# Interface mutations in a minibinder against a BON domain-containing protein

The target is a BON domain-containing protein from Pseudomonadota.

Target sequence: MVHDGDASNTGINKRDRDDNTLTPMDQMNNPADLKITQEIRQALMKDEFSMDAKNIKVITRNGAVTLRGPVKTAAERESISALVKAMPGIKSIDNQLQVK

Starting binder sequence: SNKKAQAVKEKTMKKFKALVKKGKDDDENFGKLAEEFIKELQKVFPSDGEIKKDLNKFEKELRKFAAKNGISREVADEFMFDVQNEFVILIIQ

Predicted starting complex, target first:
């Protein structure tokens, strides 16, 4: 659906009000998704990862993980993808990490 | 409502607004602000459970504050994802 007719956030806000729209705190209130996010964050605390990688955004919904933010190298981006794929309960990965 | 917690939330919302108005509403700047915010809340509340409860309230407060200041819900939610991520870092330590 195209929302080009409105010059404001109004169309976007209506779409954000759908029953299926994930809110940030919805992840915190889903134990399985919280566990996945916790395990990813614990693994990223290892010294091998850059400070950028330690601060990436991890969004987990029903086992589908989205990763966003800057990382230092393409190798780091792929290492994080492999790390996440190894986690129990992962159904999919949307790797949106960007190399600085 | 805890007066210290409310002061921290209001300070954070002002900084959030400043970042958005300067075009610095990116993951790096939001992440730094979120980290500062969570560390400050940790000093105010005795438990992670109290912090989580306050963050549920903050999400609603932030959306209202953003709307009042002409900031989209999507941008506010982007910051809340950074806040949620920093809180998860706190509870795994």
């Amino acid at each position: 659906m195209v929302h080009d007719g409105d010059a404001s956030n109004t169309g976007i806000n209506k779409r954000d009000r759908d029953d299926n729209t994930l809110t940030p705190m919805d992840q915190m209130n889903n134990p399985a998704d919280l566990k996945i996010t916790q395990e990813i964050r614990q693994a990223l605390m290892k010294d091998e990862f850059s400070m950028d990688a330690k601060n990436i955004k991890v969004i987990t919904r029903n086992g589908a993980v989205t990763l966003r933010g800057p990382v230092k190298t393409a190798a780091e981006r792929e290492s994080i993808s492999a790390l996440v794929k190894a986690m129990p309960g992962i159904k999919s990965i949307d790797n949106q990490l960007q190399v600085k | 409502s805890n007066k210290k917690a409310q002061a921290v939330k209001e300070k954070t919302m002002k900084k959030f607004k400043a970042l958005v108005k300067k075009g610095k509403d990116d993951d790096e700047n939001f992440g730094k602000l979120a980290e500062e915010f969570i560390k400050e809340l940790q000093k105010v509340f005795p438990s992670d459970g109290e912090i989580k409860k306050d963050l549920n309230k903050f999400e609603k407060e932030l959306r209202k504050f953003a709307a009042k200041n002409g900031i989209s819900r999507e941008v506010a939610d982007e910051f809340m994802f950074d806040v949620q991520n920093e809180f998860v870092i706190l509870i795994i330590q």

All structures and binding outcomes described here are computed predictions, not measurements.

## Helices 3 and 4 against target T23–M25 and K57–R68

The first variant combines R63K in helix 3 with F81L in helix 4, and the expectation is that it strengthens binding. K63 only grazes target T23, where arginine packed. L81 keeps the phenylalanine's contacts with target P24 and I59 and adds K57, while binder N85 gains a hydrogen bond to target R41. Neither mutation can be credited alone, and both enter the baseline, the design on which later variants build.

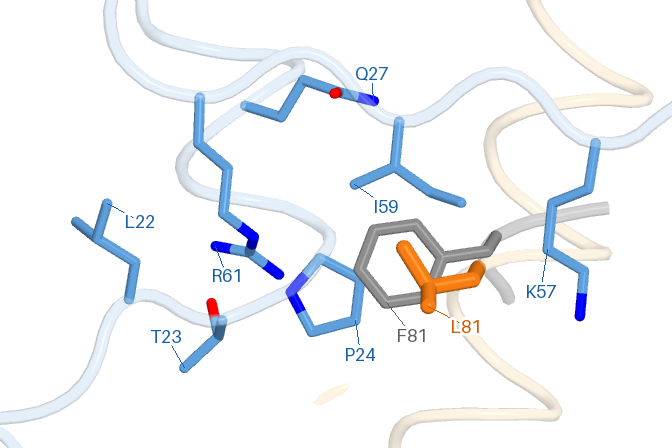
F81L near target P24, K57 and I59, with the old side chain gray, the new one orange and target residues blue. These views use one predicted model apiece and draw its polar contacts as dashes; a bond that most other predictions lack is treated as absent in the text.

K63Q registers as probably neutral for predicted affinity. Glutamine gives up the faint contact with target T23, suggesting that the lysine contributes little. The baseline keeps K63.

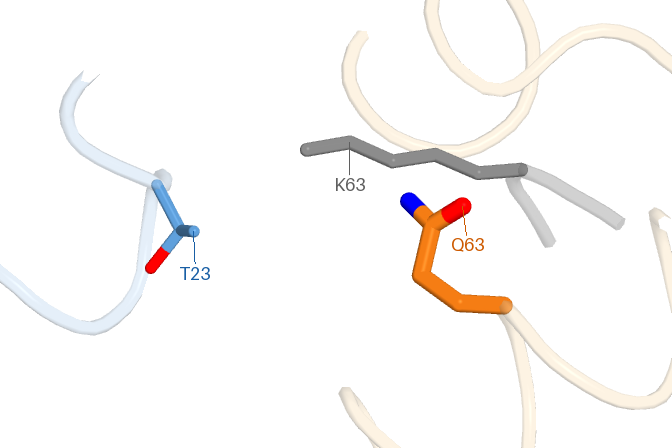
K63Q beside target T23.

If tested, E59D with E74Y should come out level with the baseline. The shorter aspartate still lies against target M25 but loses hydrogen bonds to T23 and the M25 backbone, a loss whose lack of effect is unexplained. Binder position 74 makes no lasting contact in either form. Neither mutation is kept.

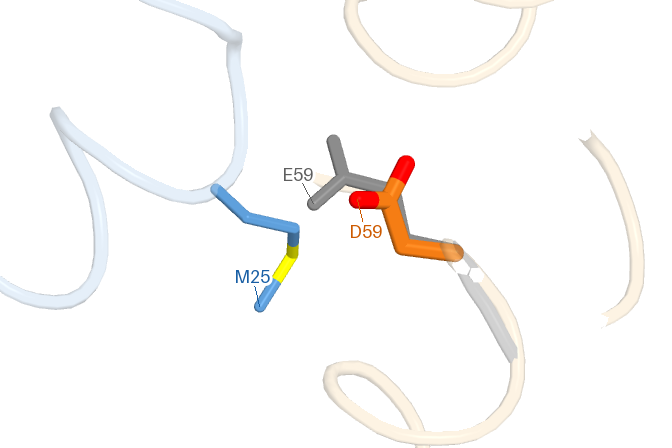
E59D beside target M25, with the old binder laid onto the new pose.

The prediction is that E78R with L81A weakens binding. E78 forms salt bridges with target K57 and R68, and L81 rests on target P24, K57 and I59, but the variant cannot be placed reliably. Charge repulsion and lost nonpolar contact are both plausible causes. The pair is dropped.

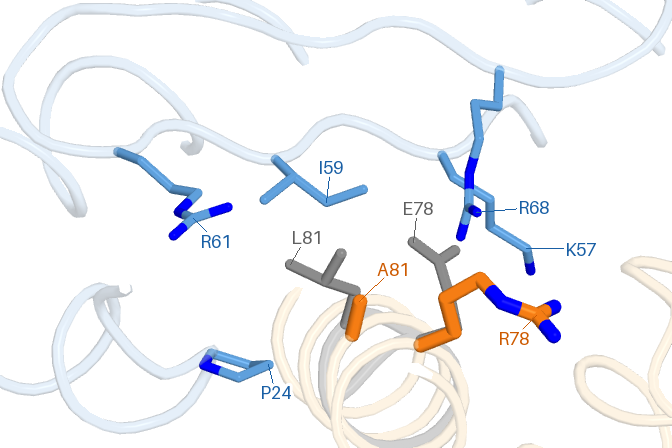
L81A and E78R near target P24, K57, I59 and R68.

## Around target Q38, R41 and N55–V58

G31R with I92V is flagged as a possible gain in modelled affinity. In helix 2, R31 reaches target N55, where glycine had no stable contact. In helix 4, the smaller V92 keeps target Q38 and R41 but releases Q42 and M45. Either change could be responsible, and both join the baseline.

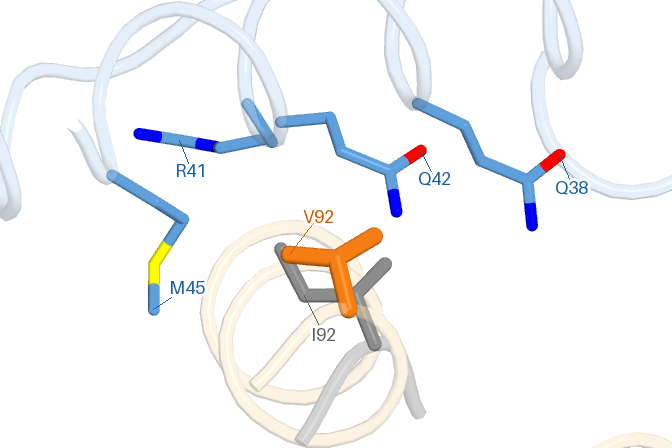
I92V near target Q38, R41, Q42 and M45.

In the model, N85Q makes the binder stickier toward the target. Both amides hydrogen-bond to target R41, but glutamine also lies against K57 and bonds to the backbone of V58 instead of I56. Its extra methylene probably gives a better reach to this target strand. Q85 is carried forward, although binder D77 loses contact with target P24.

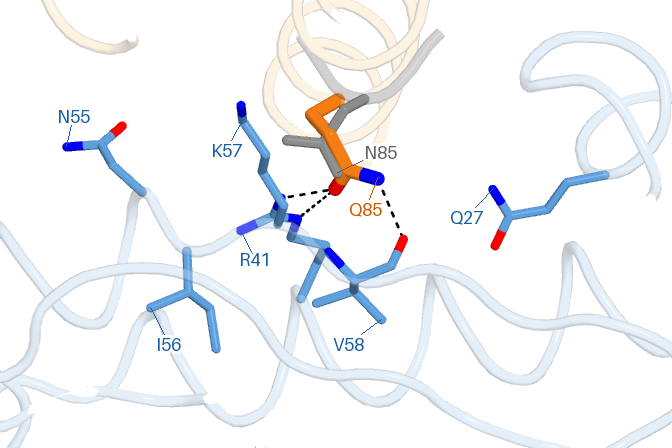
N85Q among target R41, I56, K57 and V58.

In a test, Q84L with V88M should fall behind the baseline. L84 adds target M25 to the glutamine's contacts with P24 and M28, while M88 gains target L34 but loses R41. Binder Q85 also loses its hold on target K57 and V58, so the added bulk may shift helix 4. Neither mutation is retained.

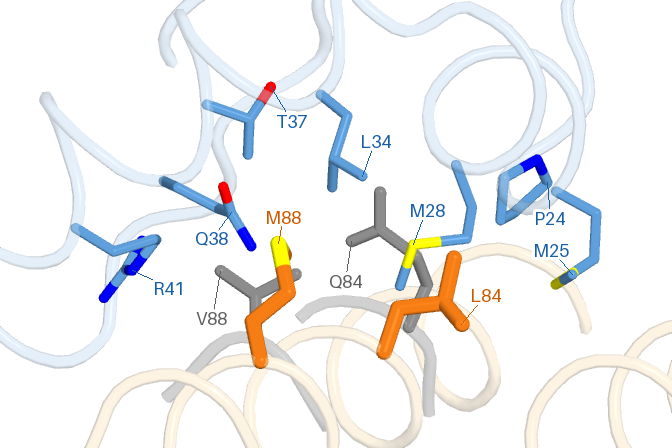
V88M and Q84L near target M25, M28, L34 and R41.

## Around target T23–M28

L81Y is expected to weaken binding. Tyrosine keeps target I59 but exchanges K57 for P24, while binder Q84 loses target P24 and binder Q85 loses target K57. An aromatic ring may fit this site less well than leucine, consistent with the earlier variant containing F81L. L81 stays.

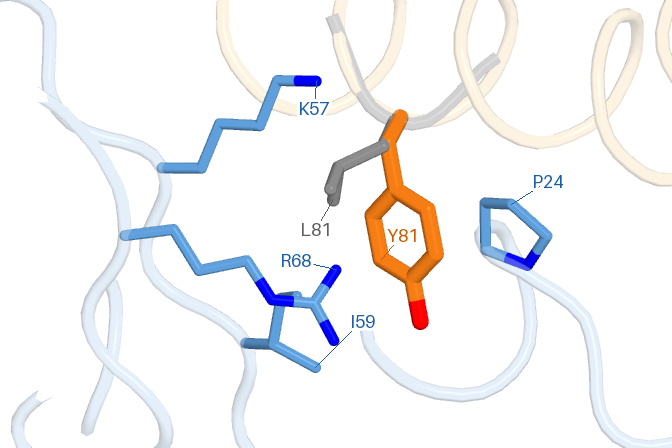
L81Y near target P24, K57, I59 and R68.

L55T, in helix 3, raises a flag for a predicted loss of affinity. Both residues touch target M25, but with threonine, binder N56 and E59 lose their respective hydrogen bonds to target N29 and the M25 backbone. Binder V88 also leaves target M28. The larger, nonpolar leucine probably seats this segment better, and it remains.

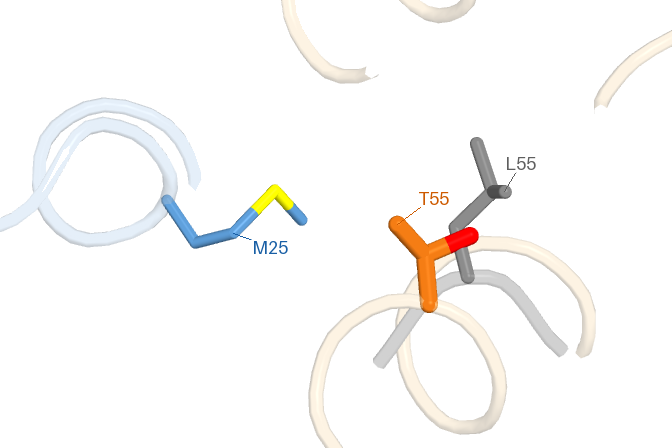
L55T beside target M25.

As modelled, R73A with M80F leaves the binder far less sticky. R73 has no persistent target contact, whereas M80 sits against target P24 and M25. A rigid ring might crowd the space that flexible methionine fills, but the variant has no dependable pose and the two effects cannot be separated. Both are discarded.

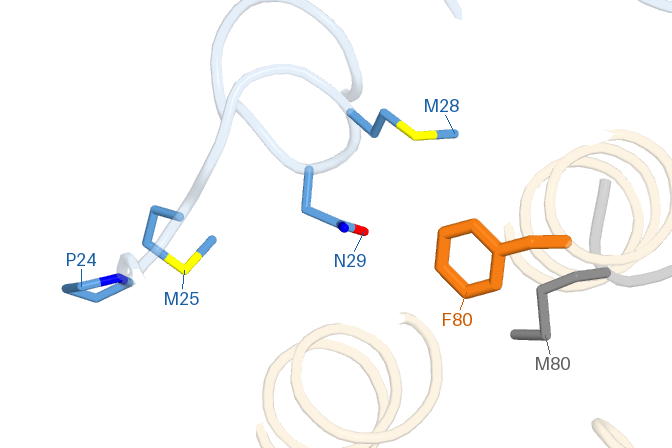
M80F near target P24, M25, M28 and N29.

If tested together, K63F, Q84V and I91L should come out ahead of the baseline. F63 rests against target T23, which lysine only brushed. V84 adds target M25 and Q27 to P24 and M28, while L91 trades packing on target Q38 for glancing contacts with M28, L34 and Q38. Better nonpolar coverage of target T23–M28 may explain the gain, though no mutation is isolated. All three are adopted.

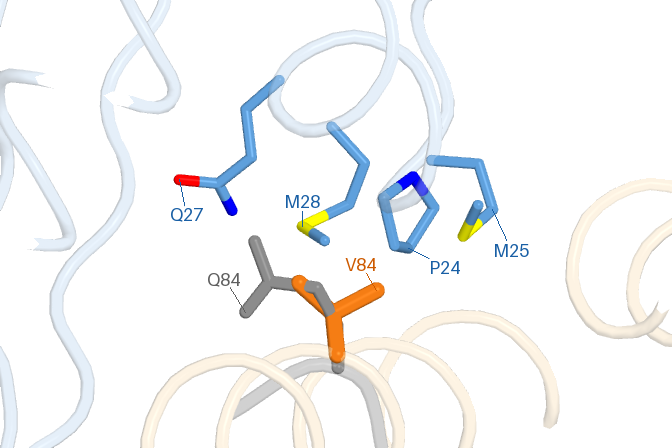
Q84V among target P24, M25, Q27 and M28.

## Around target M28–R41

The expectation for V88F is much weaker binding. Valine contacts target M28, T37, Q38 and R41. Phenylalanine spreads to Q27 and L34 but gives up R41, and binder K52 loses target N29. The ring touches more residues yet is probably too large to let helix 4 settle. The baseline keeps V88.

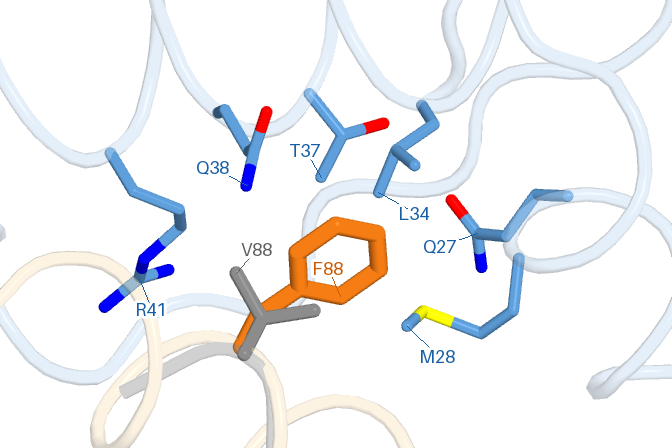
V88F near target M28, L34, T37, Q38 and R41, with the old binder laid onto the new pose.

K52W with F87M is marked as a possible loss of computed affinity. W52 replaces lysine's hydrogen bond to the target M28 backbone with one to N29 and extends to L34. M87 touches target M28 as phenylalanine did, but binder V88 no longer does. Packing around that methionine may be disturbed by either mutation, and neither is kept.

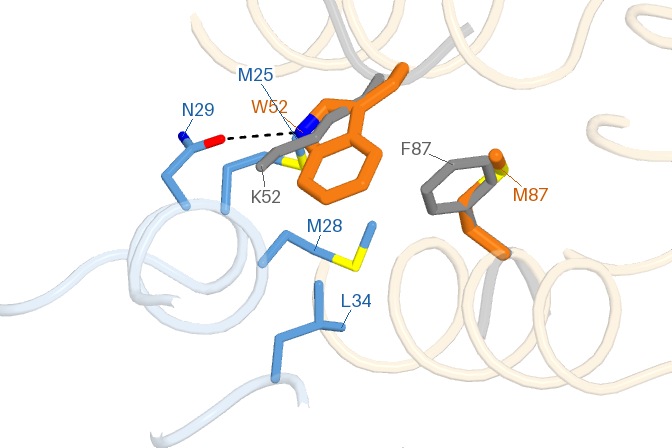
K52W and F87M near target M28, N29 and L34.

In the prediction, E59Q, Q85Y and V88L together make the binder far less sticky. Q59 preserves the glutamate's contacts. Y85 lies against target R41 but abandons K57 and the V58 backbone hydrogen bond, while L88 exchanges target R41 for L34. The helix 4 changes are the likelier causes, though that is an inference. The baseline is unchanged.

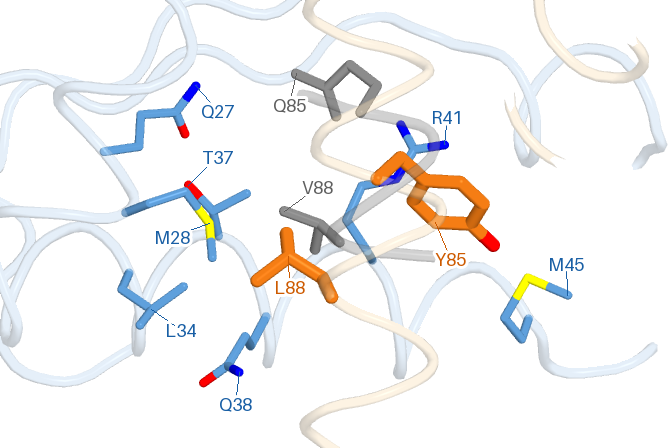
V88L and Q85Y near target M28, L34, Q38 and R41.

On testing, N56V with V88S should land far behind the baseline. V56 loses the hydrogen bond to target N29 and merely skims M25. S88 retains only target Q38, adding a hydrogen bond through its own backbone. That bond and a new salt bridge from binder E86 to target R41 apparently cannot offset the losses. Both mutations are rejected.

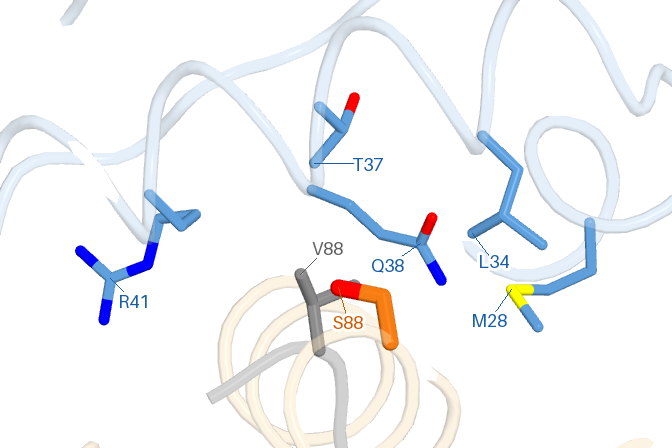
V88S near target M28, T37, Q38 and R41.

K52H is predicted to strengthen binding. Histidine stays against target M28 and hydrogen-bonds to N29 instead of the M28 backbone, while binder V84 loses target M25. Tryptophan also bonded to N29, so that bond does not guarantee a gain. The smaller ring may fit better, although F87M clouds the comparison. H52 enters the baseline.

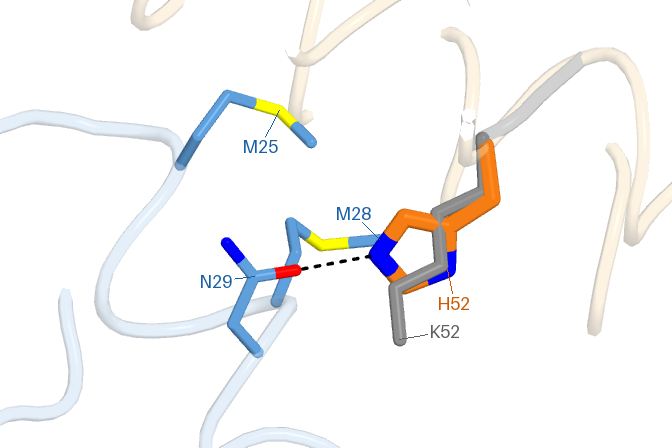
K52H near target M25, M28 and N29, with the old binder laid onto the new pose.

## Positions along helices 3 and 1

K53A with A67K registers as a likely neutral change in predicted affinity. Neither helix 3 position holds a target contact before or after. Elsewhere, binder H52 gains a hydrogen bond to the target M28 backbone and binder Q85 loses its bond to target V58. The pair is not adopted.

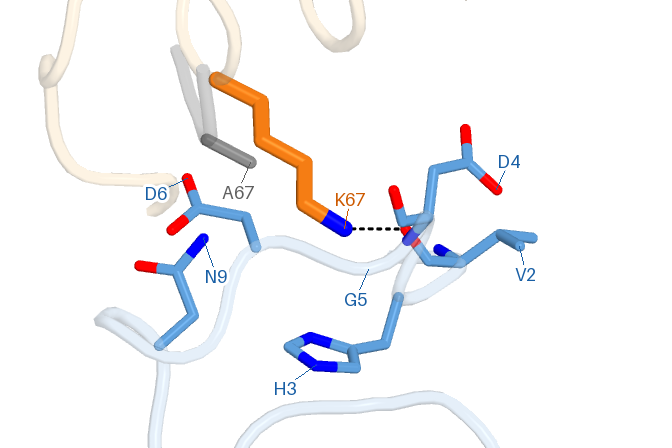
A67K with target V2 through D6 and N9.

If tested, E10D with A67K should match the baseline. Position 10, in helix 1, and position 67 lack stable target contacts in either form. Binder H52 again bonds to the target M28 backbone without evident benefit, and the baseline stands.

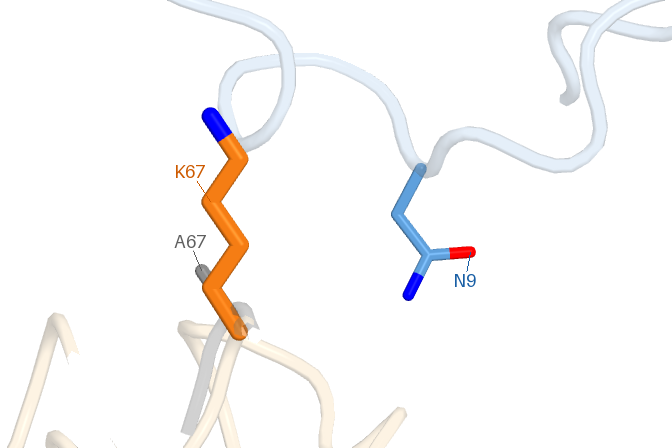
A67K with target N9.

## The whole interface

The best design carries G31R, K52H, R63F, F81L, Q84V, N85Q, I91L and I92V relative to the start. It is predicted to bind far better, with a confidently modelled interface.

Final binder sequence: SNKKAQAVKEKTMKKFKALVKKGKDDDENFRKLAEEFIKELQKVFPSDGEIHKDLNKFEKELFKFAAKNGISREVADEFMLDVVQEFVILLVQ

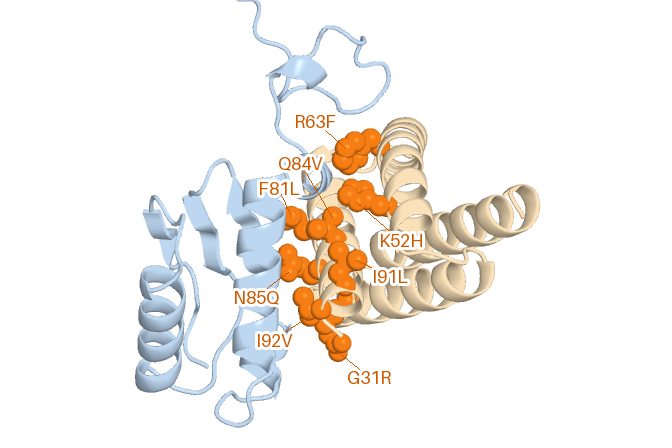
The final complex, with the target pale blue, the binder pale orange and side chains that differ from the start as orange spheres.

The predictions favor a nonpolar surface over target T23–M28, supplied by binder L55, F63, M80, L81, V84 and F87. Size matters: leucine is preferred to threonine at 55 and to tyrosine at 81. Position 88 favors compact, nonpolar valine between target M28, T37, Q38 and R41. Every replacement there loses its R41 contact and belongs to a poorer variant, although only phenylalanine is tried alone.

Around this core, the predictions favor polar side chains of suitable reach, most clearly binder H52 for target N29 and binder Q85 for target R41 and the V58 backbone. Binder N56 and E59 add hydrogen bonds. The acidic binder residues D27, E78 and D82 pair with target K57, and E78 also with target R68.

The predictions discourage aromatic bulk at binder positions 81 and 88 and, less certainly, a ring at 80 or a positive charge at 78. The changes tried at 10, 53, 67 and 74, which lack lasting target contacts, bring no predicted benefit.